# Annotated edits to a two-helix minibinder against a Bradyrhizobium helix-turn-helix domain protein

The target is a putative helix-turn-helix domain-containing protein from Bradyrhizobium; the sequence used may be one domain of it. Proteins with this fold often bind DNA.

Target sequence: MHHRHHSYLRPHRRRWGLTQQELAFLIGVKSRTAVSRIEGSKRRPSLDAVFLCMLIFNMPALELFPGLISELRASILSRASELYEELQGDPSKATRIKLDFLERLLARVERHRIQPSA

Starting binder, a minibinder of 74 residues: MSVEEILEETKKQREKTYEKMDKILDLQDKFEALAKENPKGKEKAEEAQKEYNKLFDIFMEYYEIERELIKELQ

Modelled complex:
């Protein structure tokens, strides 16, 4: 059975024996309930919490919170495709540069969808 | 096997390891609850933690291998 997990925070916390209350203290949130909700993907971590967790566990954000970026990847794919289509009618050199960039962006985002987080 | 095929197989093994880790943590939580009534529960929870740590190390090893393989594909 293969799962896509939105957060790996709990595995890392449990590896080092930290309670949810102790992690809450370290990342500056008021209660263990906030940590529990972040771990269960019921609450998005703040930017500060993400960076603090990266420092605490010495792990990249994509490794700790793979679900955090997946929604944004879908949004980028959709918006970049729309912009690409809007620009195709303009033959200018400046627009060709934009189209080349968007082509690379779309390819890069598609590769990341095929190789998602664990 | 191609680098892409090796990467995909490594991801499958990491995901299987994660599933075992998740089950061990659930079991550990049950043993911790039991420890409130029976000292054997604390012993079992500690054993679960040791097994979890071994699985976590294997899980992280797969992540490192995947990172290196992704670099080769770029």
């Amino acid at each position: 059975m293969h799962h896509r997990h939105h957060s790996y925070l709990r595995p890392h916390r449990r590896r080092w024996g930290l309670t949810q209350q102790e992690l809450a203290f370290l990342i500056g949130v008021k209660s263990r309930t906030a940590v529990s909700r972040i771990e269960g993907s019921k609450r998005r971590p703040s930017l500060d919490a993400v960076f603090l967790c990266m420092l605490i566990f010495n792990m990249p954000a994509l490794e700790l919170f793979p679900g955090l970026i997946s929604e944004l990847r879908a949004s980028i794919l959709s918006r970049a495709s729309e912009l690409y289509e809007e620009l195709q009618g303009d033959p200018s050199k400046a627009t060709r540069i934009k189209l080349d960039f968007l082509e690379r962006l779309l390819a890069r985002v598609e590769r990341h969808r095929i190789q998602p987080s664990a | 096997m191609s680098v892409e095929e090796i990467l995909e197989e490594t991801k499958k093994q990491r995901e299987k390891t994660y599933e075992k880790m998740d089950k061990i943590l659930d079991l550990q939580d049950k043993f911790e609850a039991l420890a409130k009534e029976n000292p054997k529960g604390k012993e079992k929870a500690e054993e679960a933690q040791k097994e979890y740590n071994k699985l976590f190390d294997i899980f992280m090893e797969y992540y490192e291998i995947e990172r290196e393989l992704i670099k080769e594909l770029q």

Every structure and every outcome described here was computed by a structure prediction model; none was measured in an assay.

The starting binder was modelled against the target's N-terminal stretch, which is crowded with arginine and histidine, and against M59 and E63 further along the chain. Binder helix 1 supplied acidic residues: E15 paired with target R4, D22 with R10, and D29 with both R10 and R14. Between them, Y18 lay against H5, Y8 and P11, and L25 against R10 and R14. Helix 2 supplied most of the aromatic surface. F56 sat on P11, H12 and R15, Y52 on R14 and R15, and F59 and Y63 on Y8. Each mutant below was compared with the template, meaning the best design so far.

## D29->S

The first mutant carried the edit D29->S in helix 1 and was predicted to be damaging. In the template, D29 formed salt bridges with target R10 and R14. With S29 the model no longer placed the binder confidently. Serine is small and uncharged, so the likely reason is the loss of a negative charge facing two arginines. The template stayed as it was.

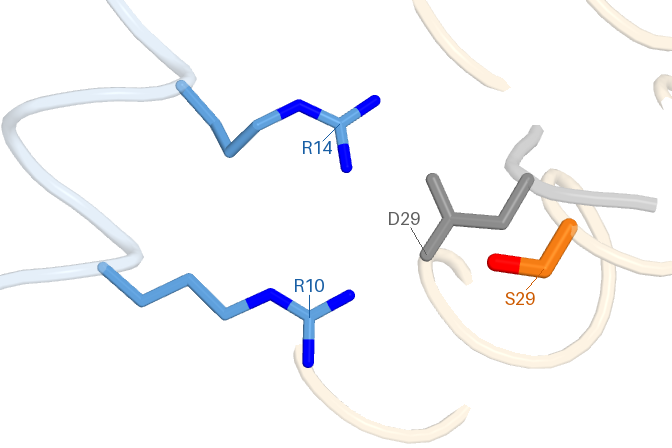
D29->S beside target R10 and R14, with the old side chain in gray, the new one in orange and the target's residues in blue. Each close-up shows one of several predicted models, with close polar atoms joined by dashes; some don't hold up in repeat predictions, and the text doesn't count them.

## F56->H

F56->H, in helix 2, was predicted to be strongly damaging. F56 had rested on target P11, H12 and R15, near the middle of the helix 2 contact surface. The mutant gave no reliable complex. Histidine keeps an aromatic ring, but a smaller and more polar one, which probably suited this greasy contact poorly. The edit was dropped.

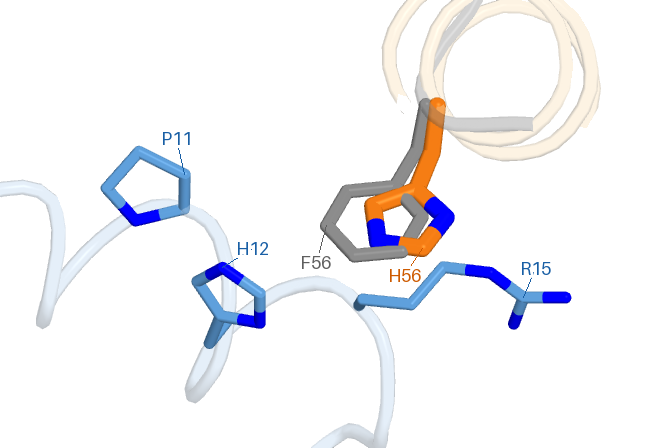
F56->H near target P11, H12 and R15, with the mutant laid onto the template's pose.

## K11->M

With K11->M, in helix 1, predicted binding was improved. K11 had made only marginal contact with target Q115, whereas M11 packed against target H2. Elsewhere, binder E15 gained a hydrogen bond to target H5. Methionine is uncharged and hydrophobic, so it may have been easier to bury against the target than lysine. M11 was carried forward into the new template.

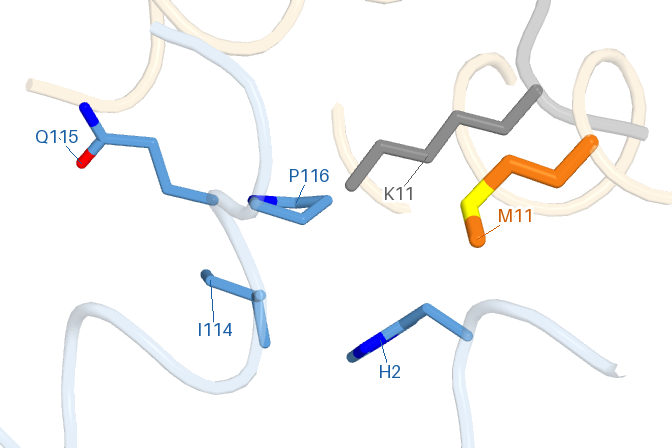
K11->M near target H2, I114, Q115 and P116.

## Y18->H

Predicted binding was strongly reduced by Y18->H, in helix 1. Y18 had nestled against target H5, Y8 and P11, and with H18 the confident placement disappeared. The replacement ring is smaller and more polar, and it probably covered this patch less well. Y18 was kept.

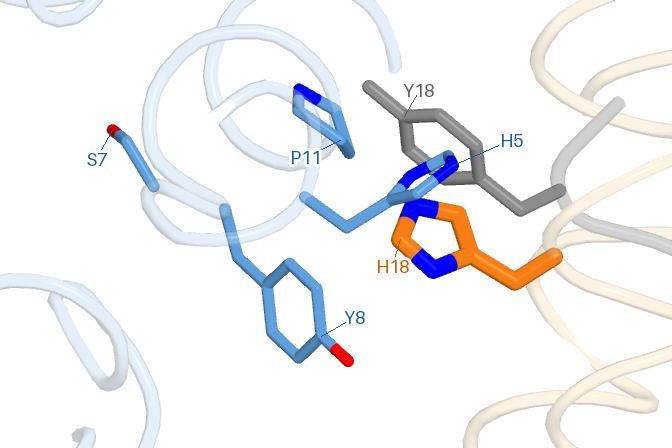
Y18->H near target H5, S7, Y8 and P11.

## E15->K

E15->K, also in helix 1, was predicted to be damaging. In the template E15 lay against target R4 and hydrogen-bonded to H5. The edit reversed the charge, and the model lost its confident pose. Placing a positive side chain beside R4 would be expected to cause repulsion where there had been attraction. The template kept E15.

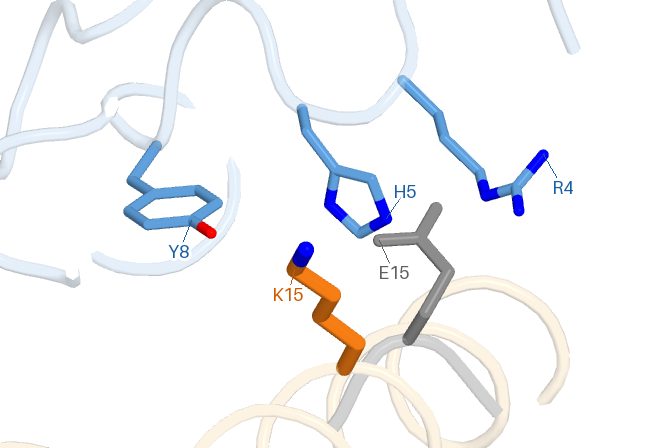
E15->K near target R4, H5 and Y8.

## F56->Q

A second edit at position 56, F56->Q, was again predicted to be strongly damaging. The contacts at stake were the same: target P11, H12 and R15. No trustworthy pose came back. Glutamine is polar and has no ring, while histidine had kept a ring and still failed, so the shared fault may be added polarity in a place that favors a large hydrophobic group. F56 remained.

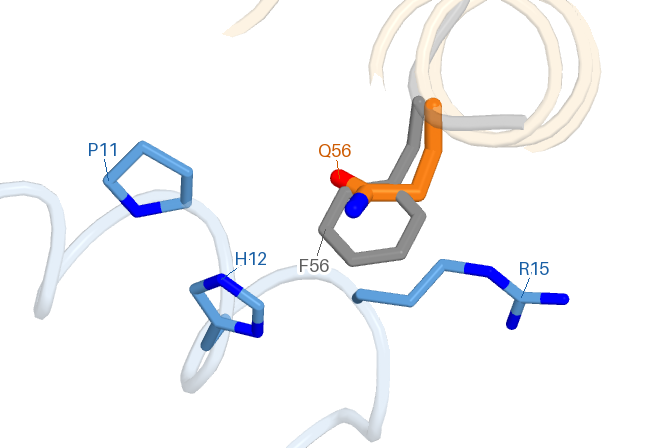
F56->Q near target P11, H12 and R15, with the mutant laid onto the template's pose.

## N53->E

For N53->E, in helix 2, predicted binding was reduced. N53 had lain against target R15, and E53 left the complex without a confident placement. On charge alone, glutamate next to an arginine might have looked attractive, so the contacts do not explain this result. The edit was not kept.

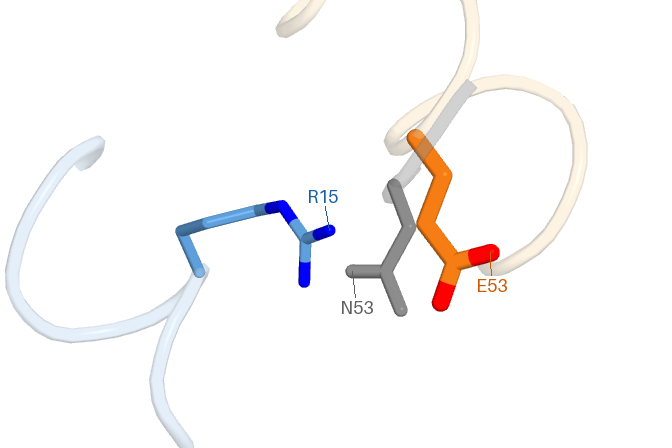
N53->E near target R15.

## Y52->F

Y52->F, in helix 2, was predicted to be advantageous. Y52 had hydrogen-bonded to the backbone of target P11 and packed on R14 and R15. F52 gave up that hydrogen bond but packed on all three residues. Around it, binder R14 exchanged a hydrogen bond to target Y8 for a salt bridge with target E63, binder E15 gained a hydrogen bond to Y8, and M21 came to rest on P11. The edit removed only a hydroxyl, so a less polar ring may simply have been easier to bury here. F52 joined M11 in the new template.

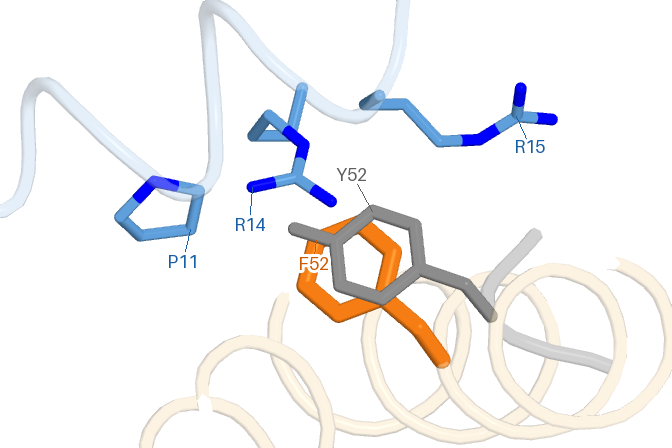
Y52->F near target P11, R14 and R15.

## L25->I

Predicted binding was reduced by L25->I, in helix 1. The new side chain still packed on target R10 and R14, just as L25 had. What disappeared was a hydrogen bond from the backbone of binder D22 to R10. Leucine and isoleucine match in size and polarity, so neither property accounts for the drop, and its cause stayed unclear. L25 was retained.

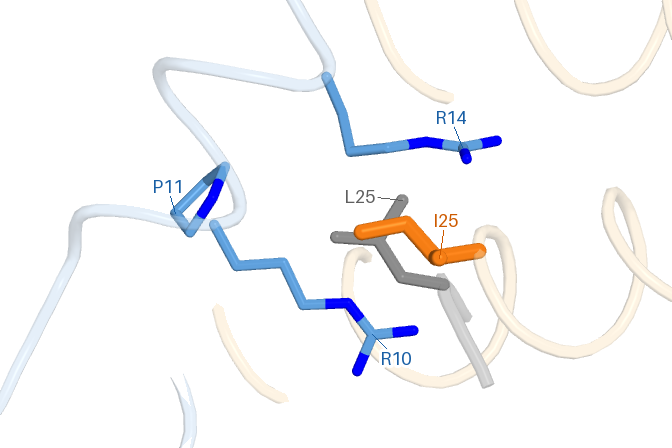
L25->I near target R10, P11 and R14.

## M60->Q

M60->Q, in helix 2, was predicted to be tolerated, with binding about unchanged. M60 had packed on target M59, while Q60 made only fleeting contact with H12 and M59. Nearby, binder Y63 moved its packing from M59 to Y8. Binder R14 traded its salt bridge with target E63 for a hydrogen bond to Y8, and binder R67 took up a salt bridge with E63. These exchanges may have offset the weaker contact at position 60. With no gain to show, the edit was not carried forward.

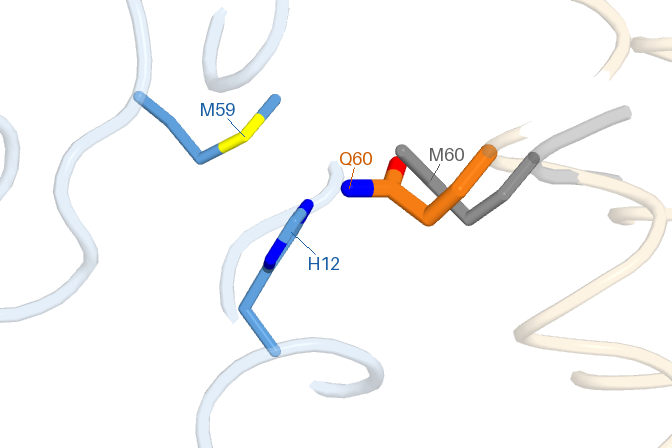
M60->Q near target H12 and M59.

## D26->E

D26->E, in helix 1, was predicted to be damaging. D26 had formed a salt bridge with target R10, and E26 held no lasting contact with the target. Two neighboring contacts went as well: M21 on P11, and the hydrogen bond from the backbone of D22 to R10. The charge was unchanged, so the extra length of glutamate is the likelier problem. D26 stayed.

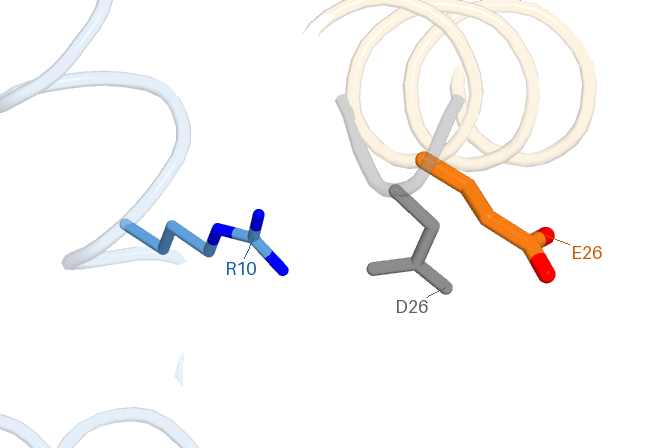
D26->E near target R10.

## I70->S

With I70->S, near the end of helix 2, predicted binding was about unchanged. I70 had only grazed target Q115, and S70 made no lasting contact. Little was there to lose, which fits the flat outcome. The template was left alone.

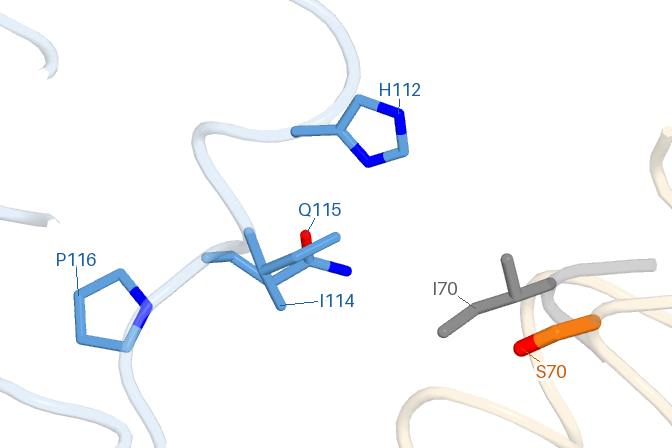
I70->S near target H112, I114, Q115 and P116.

## E66->K

E66->K, in helix 2, was predicted to be advantageous. E66 had held no lasting contact with the target, and K66 came only into light contact with target E63. Two negative groups close together repel, so swapping the binder's for a positive one may have helped, although so faint a contact is thin evidence. K66 was carried forward alongside M11 and F52.

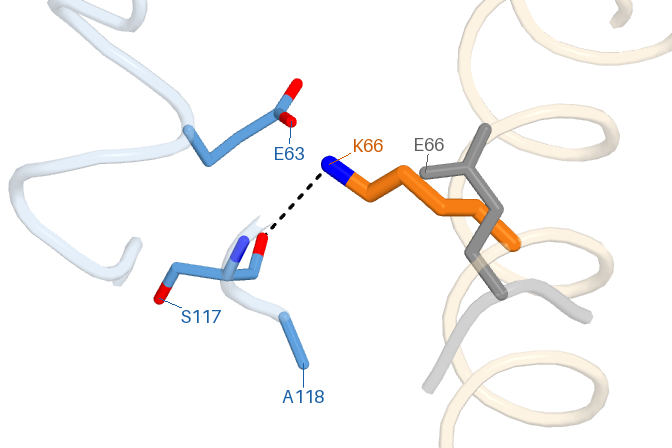
E66->K near target E63, S117 and A118.

## F52->L

At the position that had earlier gone from Y to F, the edit F52->L reduced predicted binding. F52 had packed on target P11, R14 and R15, and L52 kept only R14. Some contacts appeared in compensation: L25 on P11, Q28 on R14, and a salt bridge between binder E32 and R14. The hydrogen bond from E15 to Y8 was lost. Leucine is smaller than phenylalanine and has no ring, so it probably covered less of the surface. F52 was kept.

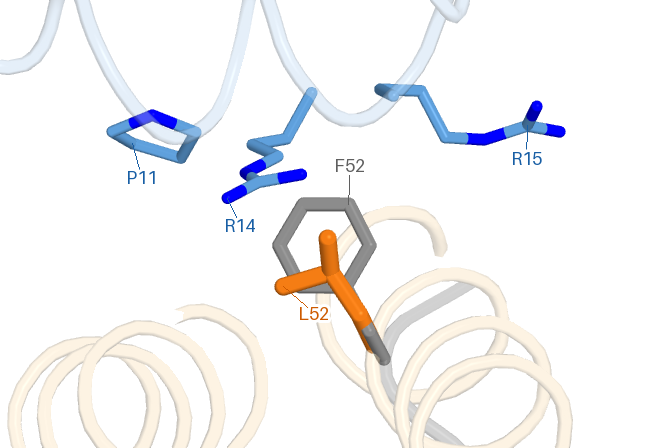
F52->L near target P11, R14 and R15.

## K66->V

K66->V, at another position already edited, left predicted binding about unchanged. V66 lost the light touch on target E63, while binder Y63 gained packing on target P60 and A118. An uncharged residue therefore did about as well as lysine, which suggests that being rid of the original negative charge mattered more than gaining a positive one. K66 stayed in the template.

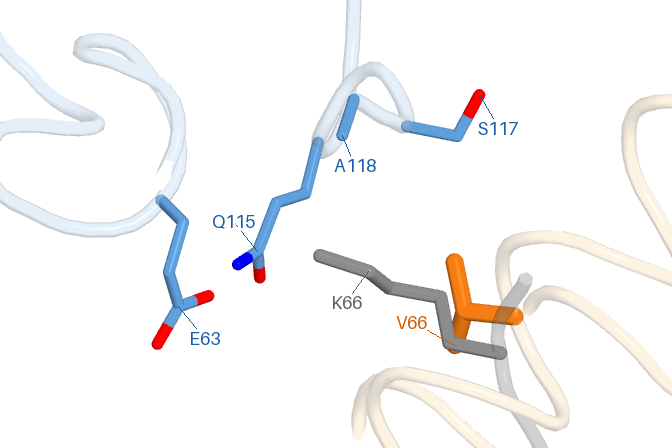
K66->V near target E63, Q115, S117 and A118.

## F52->I

F52->I was predicted to be damaging. I52 held no lasting contact with target P11, R14 or R15, all of which F52 had covered. L25 gained packing on P11, and E32 a salt bridge with R14, yet the outcome was still worse. As with leucine, a smaller side chain without a ring seemed unable to replace phenylalanine. The edit was set aside.

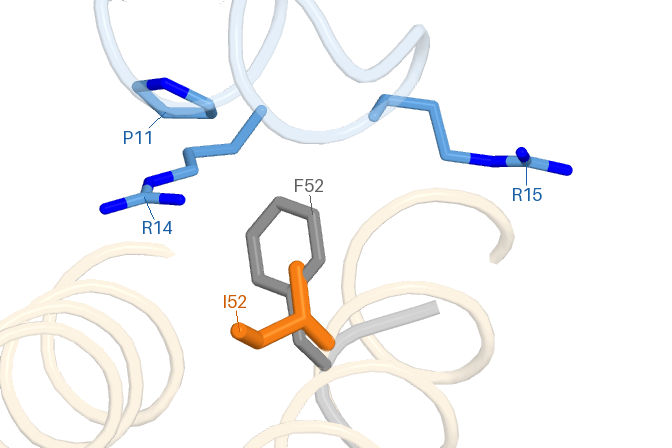
F52->I near target P11, R14 and R15.

## L25->V

The edit L25->V reduced predicted binding. L25 had packed on target R10 and R14, and V25 reached only R14. Several polar contacts from helix 1 went too: the salt bridges from D26 and D29 to R10, and the hydrogen bond from Q28 to R14. New ones formed, with E32 pairing with R14 and I70 packing on Q115. The smaller side chain may have loosened the grip on R10. L25 was retained.

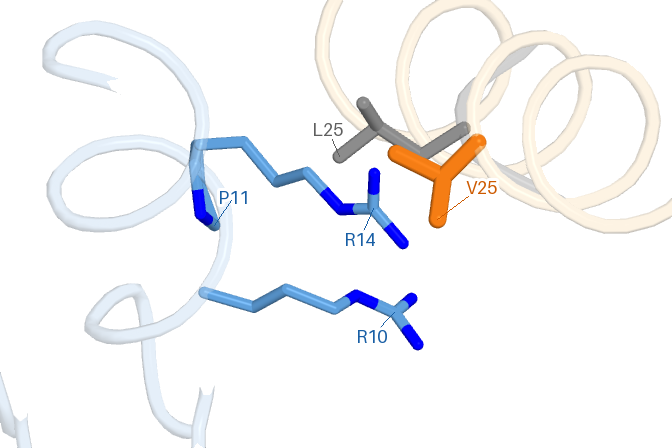
L25->V near target R10, P11 and R14.

## Y63->F

Y63->F, in helix 2, was predicted to be damaging. Y63 had packed on target M59 and E63, whereas F63 kept no lasting contact, and the whole binder shifted in the model. E15 lost its hydrogen bond to Y8, and F59 its packing there. In exchange, E8 packed on I114, binder R14 on E63, and Y18 hydrogen-bonded to H12. Only a hydroxyl had been removed, so some polarity may be useful at this position, though the shift makes its role hard to isolate. Y63 was kept.

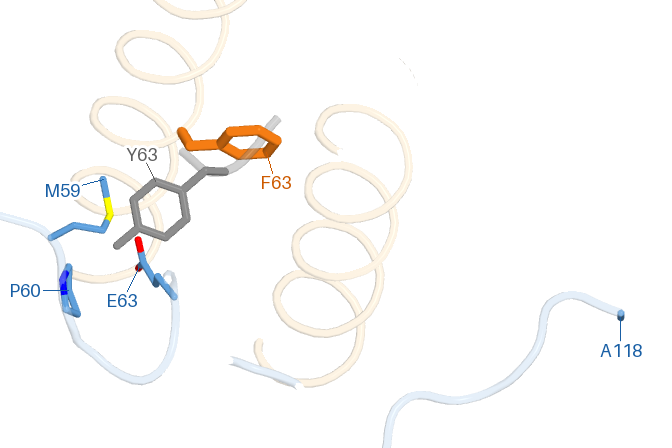
Y63->F near target M59, P60, E63 and A118.

## L25->A

With L25->A, predicted binding was about unchanged. A25 still packed on target R10 and R14. Q28 exchanged its hydrogen bond to R14 for packing, Y18 gained contact with H5, and E32 formed a salt bridge with R14. Alanine is smaller than valine yet was tolerated, so size cannot be the whole story at this position. Isoleucine and valine both branch right beside the backbone, which leucine and alanine do not, and helices tend to disfavor that shape; this may be the common thread. The template was not replaced.

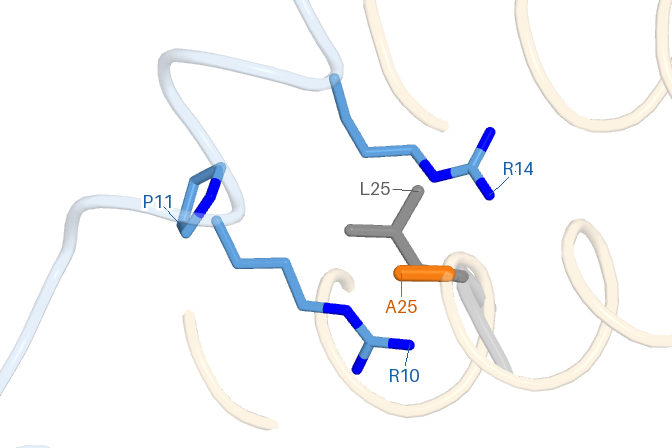
L25->A near target R10, P11 and R14.

## The best design

The best design overall was the template that carried K11->M, Y52->F and E66->K together. Its predicted binding was far better than that of the starting binder, and its interface was modelled with confidence.

Best design sequence: MSVEEILEETMKQREKTYEKMDKILDLQDKFEALAKENPKGKEKAEEAQKEFNKLFDIFMEYYEIKRELIKELQ

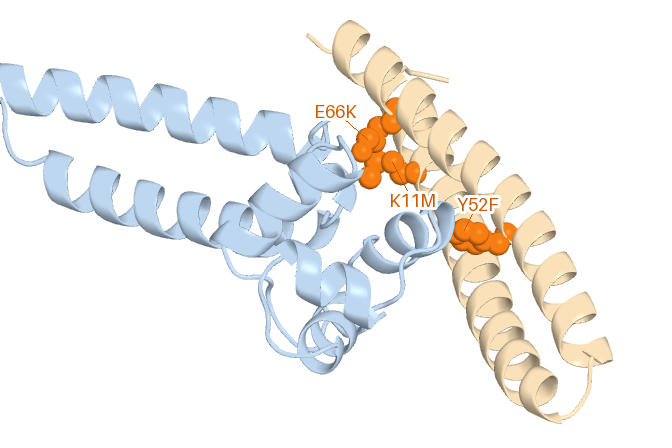
The whole complex of the best design, with the target in pale blue, the binder in pale orange and the side chains that differ from the start shown as orange spheres.

## What this target wants from a binder

The predictions favor two helices that do different jobs on the target's arginine-rich N-terminal stretch. Helix 1 should present acidic side chains. D26 and D29 pair with R10, and D29 also reaches R14. Losing the charge at 29 was damaging, and so was lengthening the side chain at 26, so both charge and reach appear to count. D22 pairs with R10 as well, but it was never edited. At position 15 a negative residue is favored, and lysine is one to avoid.

Between these charges the surface wants bulk. Y18 covers H6, Y8 and P11 in the best design, and histidine could not stand in for it. F56, over P11, H12 and R15, looks the least forgiving: both polar replacements were strongly damaging. Position 52, over P11, R14 and R15, favors phenylalanine, then tyrosine, with leucine and isoleucine both worse than phenylalanine. Position 63 favors tyrosine over phenylalanine, for reasons that remain uncertain.

Position 25 accepts leucine or alanine, but isoleucine and valine are best avoided. Asparagine is preferred to glutamate at 53, a reminder that adding a negative charge near an arginine does not always help.

The edges are more forgiving. Glutamine at 60 and serine at 70 changed little. At 66, lysine improved on glutamate and valine matched lysine, so the advice is to avoid a negative charge near E63 rather than to insist on a positive one. Methionine at 11 was favored over lysine, but its packing on H2 is not among the lasting contacts of the best design, so the source of that gain remains open.